# Side-chain replacements in a nanobody designed against a sortilin N-terminal domain-containing protein

The starting design is a nanobody (VHH) that sits with its CDR2 and CDR3 loops against a sortilin N-terminal domain-containing protein from a Chloroflexota bacterium. All structures and binding effects described here are computed, not measured. Residues are numbered sequentially along each chain, without an antibody numbering scheme.

Target sequence: MNVVVVDPRNPKNVFAAGIAGVFRSNDAGLNWESKSNGLENAAIVALAQNPTKPDTLFASTENGKIFRSDDGAQSWQFVSAGETK

Starting design: DVQLVESGGGLVQPGGSLRLSCAASGRTFSTYAMGWFRQAPGKAREFVVAITSGGRTLDAVSLEGRFTISRDNAKNTVYLQINSLRPEDTAVYYCASQGKKRSPFLDGEGAYDYWGQGTLVTVSS

Predicted complex (target, then binder):
């Protein structure tokens, strides 16, 4: 299942995530780029964008790991979650 | 120079099984998602199954799990196992591969840049 997040301040800026990682569109979903640098090979089950800092995003994996991006999904850093290392 | 060639189609009885192969050439496809679609006579081509580069799979819910995709990266080949065949499964089956266009929506034709010629599966009634 895919998750879609539309930037409320720039509706051309759309993120999607699922079994193939995170993707971004800058044309309202017509074309997409893979934005999974720093993510592990795991399905993404949740994606959230900070509404007041649109370049800050969080992604969670099916394995319980949480990743953060501060550059509009260009790269991802592992943050934490339980005992999932 | 990227080519996809399907094989394994033919005439089968209802309730039977069939395995289709899709051989890829022109480059190694281990880093690309691959998919199978089908087109019945007079109908739009529809999604069947897909597999990510990491081996995760997505299947069309309406097909009730009767279709299983797998890949053998060493042979640069993708397979479609079809079980419990029904007359409505009669269609041309197409293998598809991503390329530079990388859509998250693997059940859409727009996710795939390269397509094979198709192989016909006929299920007798």
């Amino acid at each position: 299942m895919n998750v879609v997040v539309v930037d409320p301040r720039n509706p051309k800026n759309v993120f999607a995530a699922g079994i193939a990682g995170v993707f971004r569109s800058n044309d309202a979903g017509l074309n997409w780029e893979s934005k999974s640098n720093g993510l592990e090979n795991a399905a993404i089950v949740a994606l959230a964008q900070n509404p007041t800092k649109p370049d800050t995003l969080f992604a969670s994996t099916e394995n319980g790991k949480i990743f953060r991006s501060d550059d509009g999904a260009q790269s991802w850093q592992f943050v934490s979650a339980g005992e999932t290392k | 120079d990227v080519q996809l060639v399907e094989s394994g189609g033919g005439l089968v009885q209802p309730g039977g099984s069939l395995r289709l192969s899709c051989a890829a050439s022109g480059r190694t496809f281990s880093t690309y998602a691959m998919g199978w679609f089908r087109q019945a006579p007079g109908k739009a081509r529809e999604f069947v199954v897909a597999i990510t580069s990491g081996g995760r799979t997505l299947d069309a819910v309406s097909l009730e799990g009767r279709f299983t995709i797998s890949r053998d990266n060493a042979k640069n080949t993708v397979y479609l196992q079809i079980n419990s065949l029904r007359p409505e499964d009669t269609a041309v089956y197409y293998c598809a591969s991503q390329g530079k266009k990388r859509s998250p929506f693997l059940d859409g034709e727009g996710a795939y840049d390269y397509w094979g010629q198709g192989t016909l599966v006929t299920v007798s009634s």

In CDR2, T52 rests on target I19 and A20, the G54 backbone hydrogen-bonds to target N41, and R56 lies along target I19, A42 and A43, forming a salt bridge with target E62. In CDR3, R102 meets target F23, P104 covers target A16, F23 and W32, and F105 lies against target N2 and W32. Each trial modifies the parent sequence, the most favored design up to that point.

## Trial 1

With Y32S and L58E, predicted binding is stronger. Binder position 32, in CDR1, makes no consistent contact with either side chain. In CDR2, L58 only grazes target I19, while E58 grazes both I19 and M1. These faint contacts do not explain the gain or divide the credit. Both replacements enter the parent sequence.

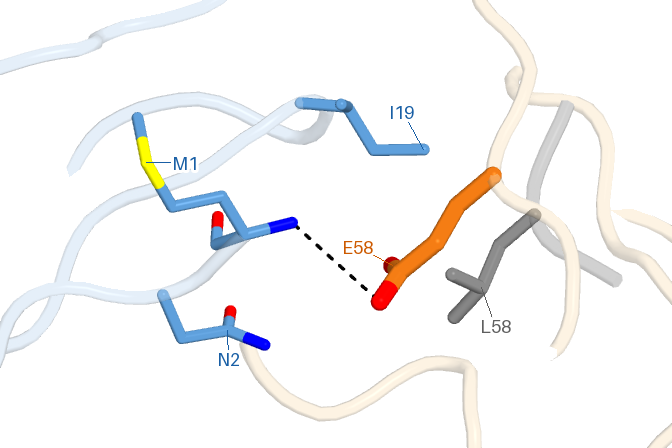
L58E beside target M1, N2 and I19, with the old side chain gray, the new one orange and target residues blue. These views use one predicted model apiece and draw its polar contacts as dashes; the discussion ignores those that don't recur across predictions.

## Trial 2

The CDR3 pair S103G and P104I is strongly disfavored by the calculation. In the parent sequence, S103 brushes target F23 and P104 covers A16, F23 and W32, but the variant cannot be placed reliably. Adding glycine while removing proline may leave the loop too flexible.

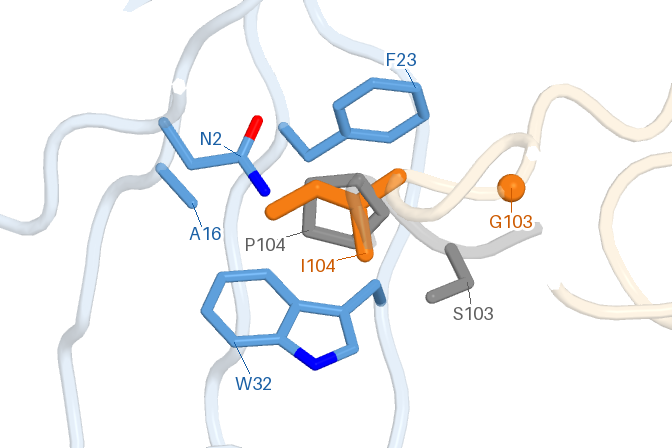
P104I and S103G near target N2, A16, F23 and W32.

## Trial 3

Combining R102L with P104V makes predicted binding much weaker. Both original residues contact target F23, and without them no dependable binding arrangement emerges. The loss of proline, shared with trial 2, is a plausible cause, though neither trial isolates it.

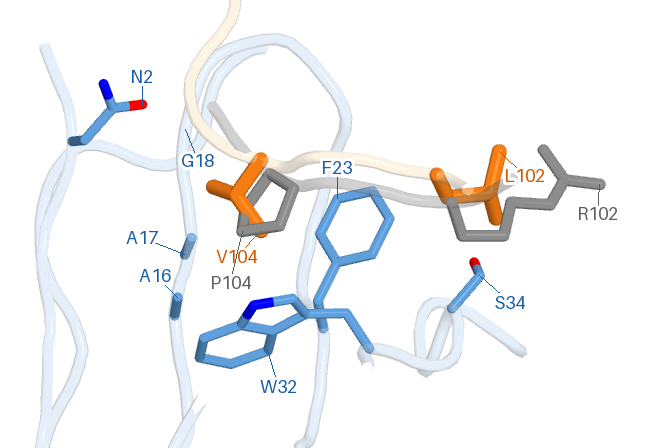
P104V and R102L near target A16, F23 and W32.

## Trial 4

A design carrying T52S and R102L is predicted to bind more tightly. S52 keeps threonine's contacts with target I19 and A20, and L102 keeps arginine's with F23, an aromatic ring that plausibly suits a nonpolar partner. Elsewhere, binder E58 settles against target I19 and binder F105 gains A16. Both replacements are carried forward, and the result casts further suspicion on P104V in trial 3.

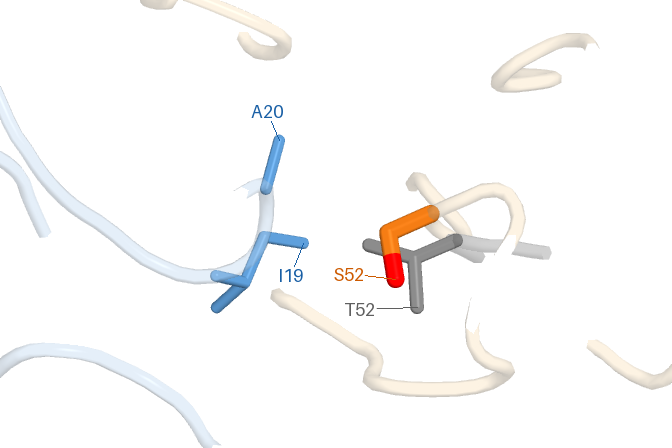
T52S beside target I19 and A20.

## Trial 5

Predicted binding is weaker with S103F. Serine lightly touches target F23 and W32, whereas phenylalanine only skims W32. Hydrogen bonds present in the parent sequence, from binder E58 to the target M1 backbone and from the binder P104 backbone to target N2, disappear, as does binder F105's contact with W32. The bulky ring probably shifts the loop.

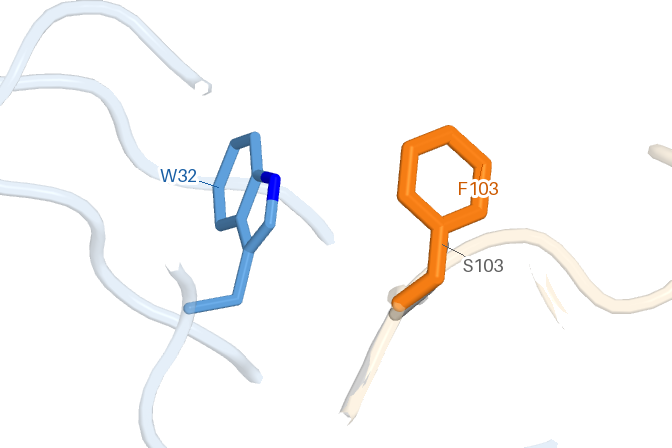
S103F beside target W32.

## Trial 6

The calculation disfavors S52N together with R56K. N52 trades serine's packing against target I19 and A20 for a hydrogen bond to the I19 backbone. K56 keeps the salt bridge to target E62 and touches N41, but loses arginine's hydrogen bond to the N41 backbone and its contacts with A42 and A43. Reduced nonpolar contact at either position could be responsible.

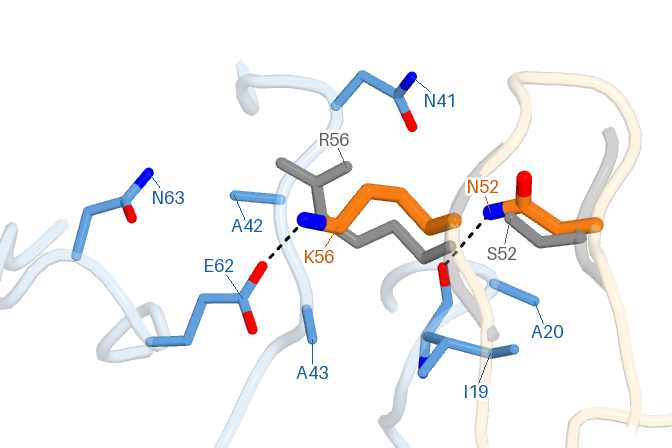
R56K and S52N near target I19, A20, N41, A42, A43 and E62.

## Trial 7

With S103M and P104M, the nanobody is predicted to bind far more weakly. The parent's proline fits against target A16, F23 and W32 and hydrogen-bonds through its backbone to N2, with S103 at the margin. The variant has no trustworthy placement, suggesting that flexible hydrophobic chains cannot reproduce this local shape.

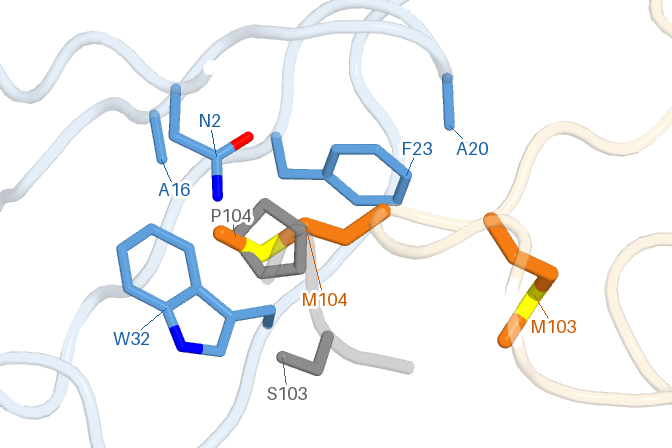
P104M and S103M near target N2, A16, F23 and W32.

## Trial 8

E58I and F105Y together weaken predicted binding sharply. I58 stays against target I19, but its side chain cannot make glutamate's hydrogen bond to the M1 backbone. Y105 retains target N2 and W32 while losing phenylalanine's contacts with V4 and A16. Those nonpolar strand residues may accommodate a hydroxyl poorly, although either replacement could contribute.

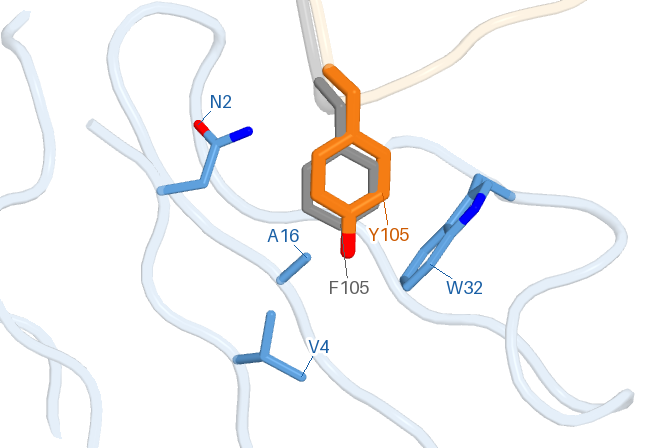
F105Y beside target N2, V4, A16 and W32.

## Trial 9

R56L alone is favored by the calculation. Arginine's salt bridge to target E62, hydrogen bond to the N41 backbone and contact with A43 are lost, and leucine instead nestles against I19, N41 and A42. Nonpolar packing here seems to be worth more than an ion pair that probably competes with water. L56 joins the parent sequence.

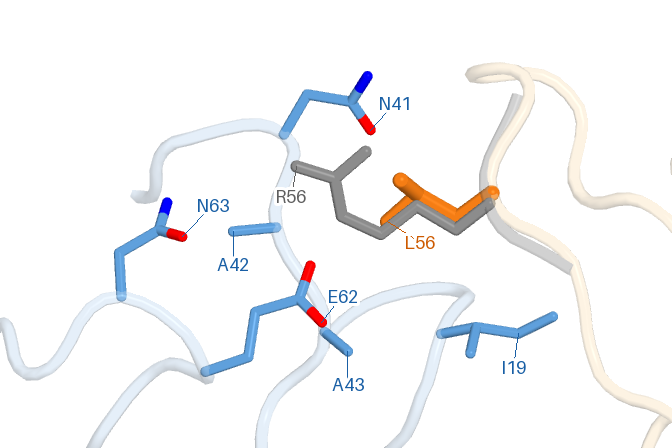
R56L among target I19, N41, A42, A43 and E62.

## Trial 10

For P104V by itself, predicted binding is much weaker. Valine keeps target A16 and F23 and adds A17, but loses W32 and the backbone hydrogen bond to N2. This isolates the importance of the proline, whose ring probably both fits the aromatic surface and orients the backbone.

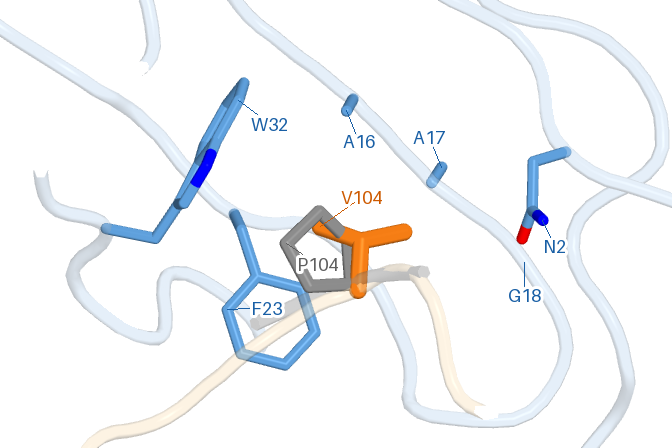
P104V beside target N2, A16, A17, F23 and W32.

## Trial 11

The variant with L56I and E58I is predicted to bind more weakly. I56 preserves leucine's contacts with target I19, N41 and A42 and adds A43, while I58 keeps I19 but again lacks the bond to M1. That missing bond is the likelier cause. The milder loss than in trial 8 hints that F105Y added to the penalty there.

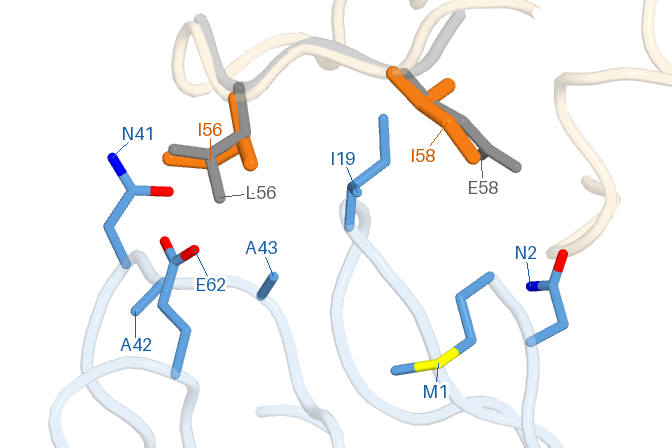
L56I and E58I near target M1, I19, N41, A42 and A43.

## Trial 12

The calculation heavily disfavors L106R in CDR3. Leucine lies against target I19, whereas the arginine variant yields no reliable complex. A long, charged side chain is presumably a poor match for this hydrophobic contact.

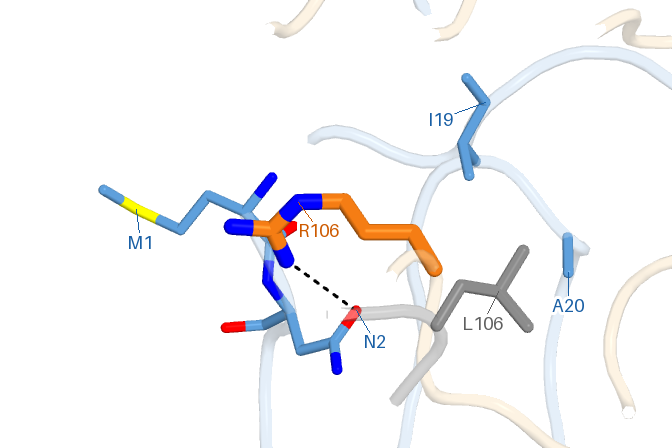
L106R near target M1, N2, I19 and A20.

## Trial 13

Predicted binding is far weaker after S52V and P104L. The parent's S52 rests on target I19 and A20 and its P104 on A16, F23 and W32, but the variant's position is too uncertain to assign contacts. Given trial 10, losing proline could be sufficient, so little is learned about V52.

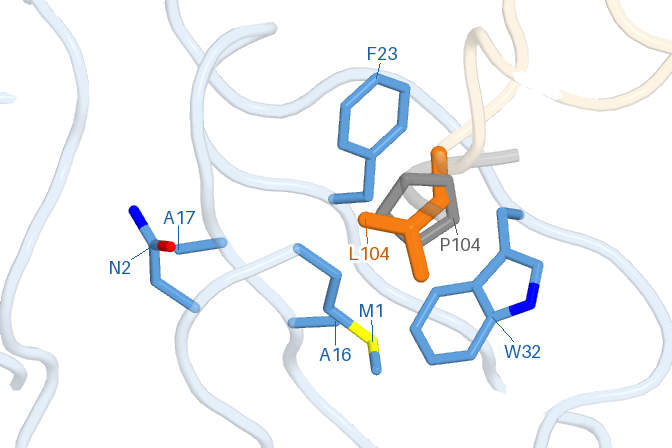
P104L near target N2, A16, F23 and W32.

## Trial 14

S52T with D107E leaves predicted binding essentially unchanged. Threonine meets target I19 and A20 just as serine does. In CDR3, D107 has no persistent contact and E107 only brushes target M1. Either small hydroxyl residue appears acceptable at 52, and the parent sequence is retained.

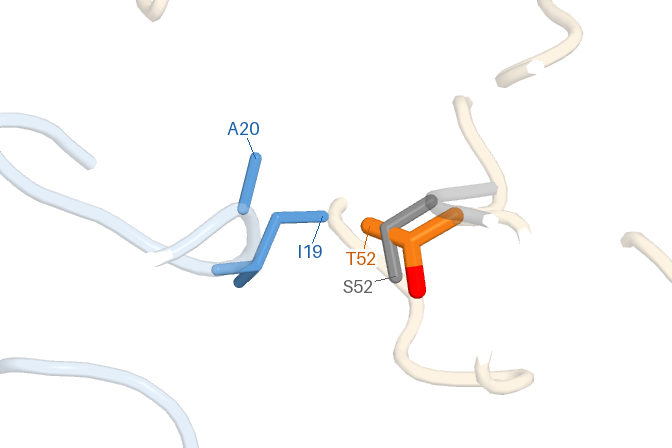
S52T beside target I19 and A20.

## Trial 15

The E58Y variant is predicted to bind more weakly. Tyrosine lies against target M1 and I19, and binder L56 gains A43, but the hydrogen bond to the M1 backbone is gone. As with both I58 variants, packing apparently does not make up for that polar interaction.

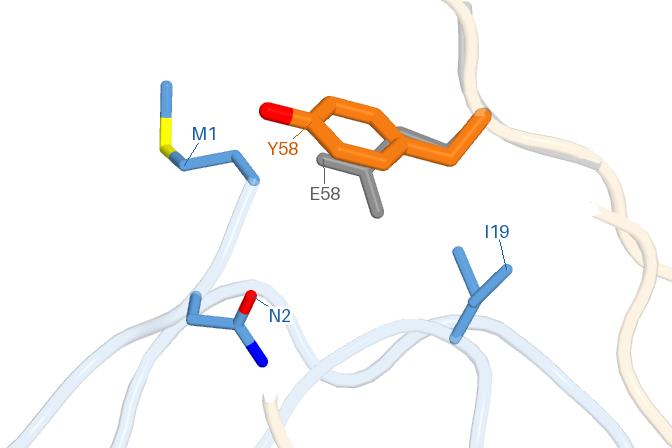
E58Y beside target M1, N2 and I19.

## Trial 16

S52D is disfavored by the calculation. Aspartate keeps serine's contact with target A20 but loses I19, as though the carboxylate, which is costly to strip of water, avoids the nonpolar side chain.

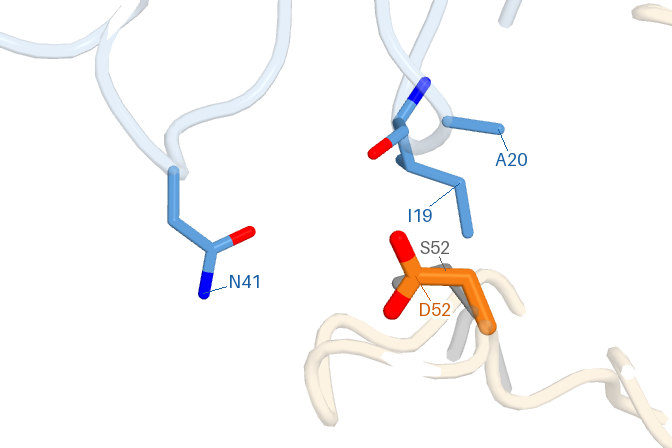
S52D near target I19, A20 and N41.

## Trial 17

With L56S, predicted binding is weaker. Serine still reaches target I19, but not N41 or A42. Together with trial 9, this suggests that leucine helps by filling the site and not merely by removing a charge.

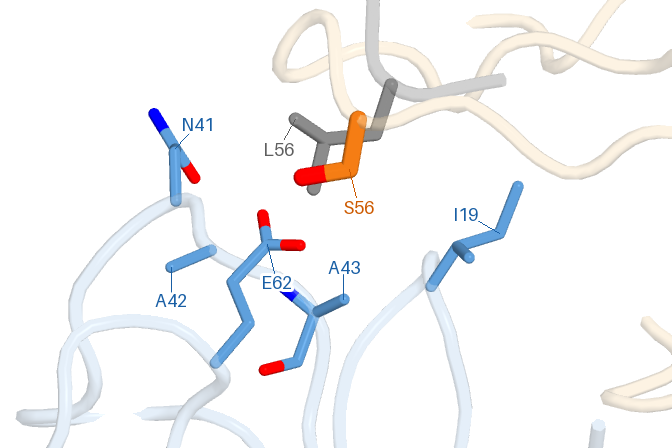
L56S near target I19, N41 and A42.

## The final design and what the target asks of a binder

The best design overall comes from trial 9 and carries Y32S, T52S, R56L, L58E and R102L. Its interface is modelled with confidence, and its predicted binding is much stronger than that of the starting design.

Final design: DVQLVESGGGLVQPGGSLRLSCAASGRTFSTSAMGWFRQAPGKAREFVVAISSGGLTEDAVSLEGRFTISRDNAKNTVYLQINSLRPEDTAVYYCASQGKKLSPFLDGEGAYDYWGQGTLVTVSS

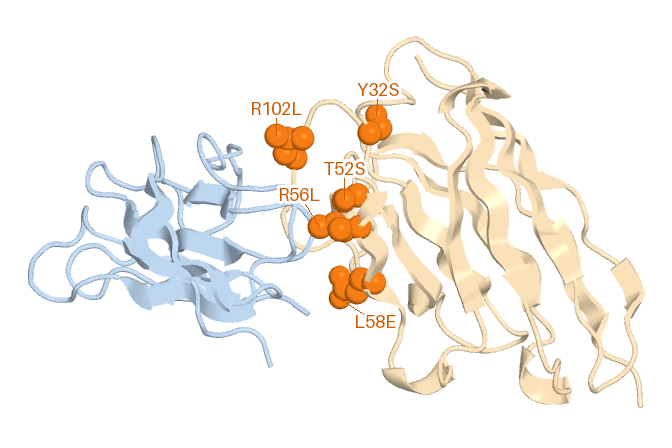
The whole final complex, with the target pale blue, the binder pale orange and the side chains that differ from the start as orange spheres.

The predictions favor a binder that covers two largely nonpolar patches. On the patch formed by target V4, A16, F23 and W32, they favor proline at binder position 104, with its backbone bonded to target N2, and phenylalanine at 105. Leucine is suitable at 102, as is a small serine at 103. Around target I19, A20 and A42, they favor serine or threonine at binder position 52 and leucine at 56 and 106. Hydrogen bonds flank this second patch, from binder E58 to the target M1 backbone and from the binder G54 backbone to target N41. The salt bridge to target E62 appears dispensable.

The calculations argue most strongly against replacing P104 or placing arginine at 106. They also disfavor a bulky ring at 103, aspartate at 52, a short polar residue at 56 and the loss of glutamate at 58. Tyrosine at 105 is suspect, though it is tested only alongside another replacement.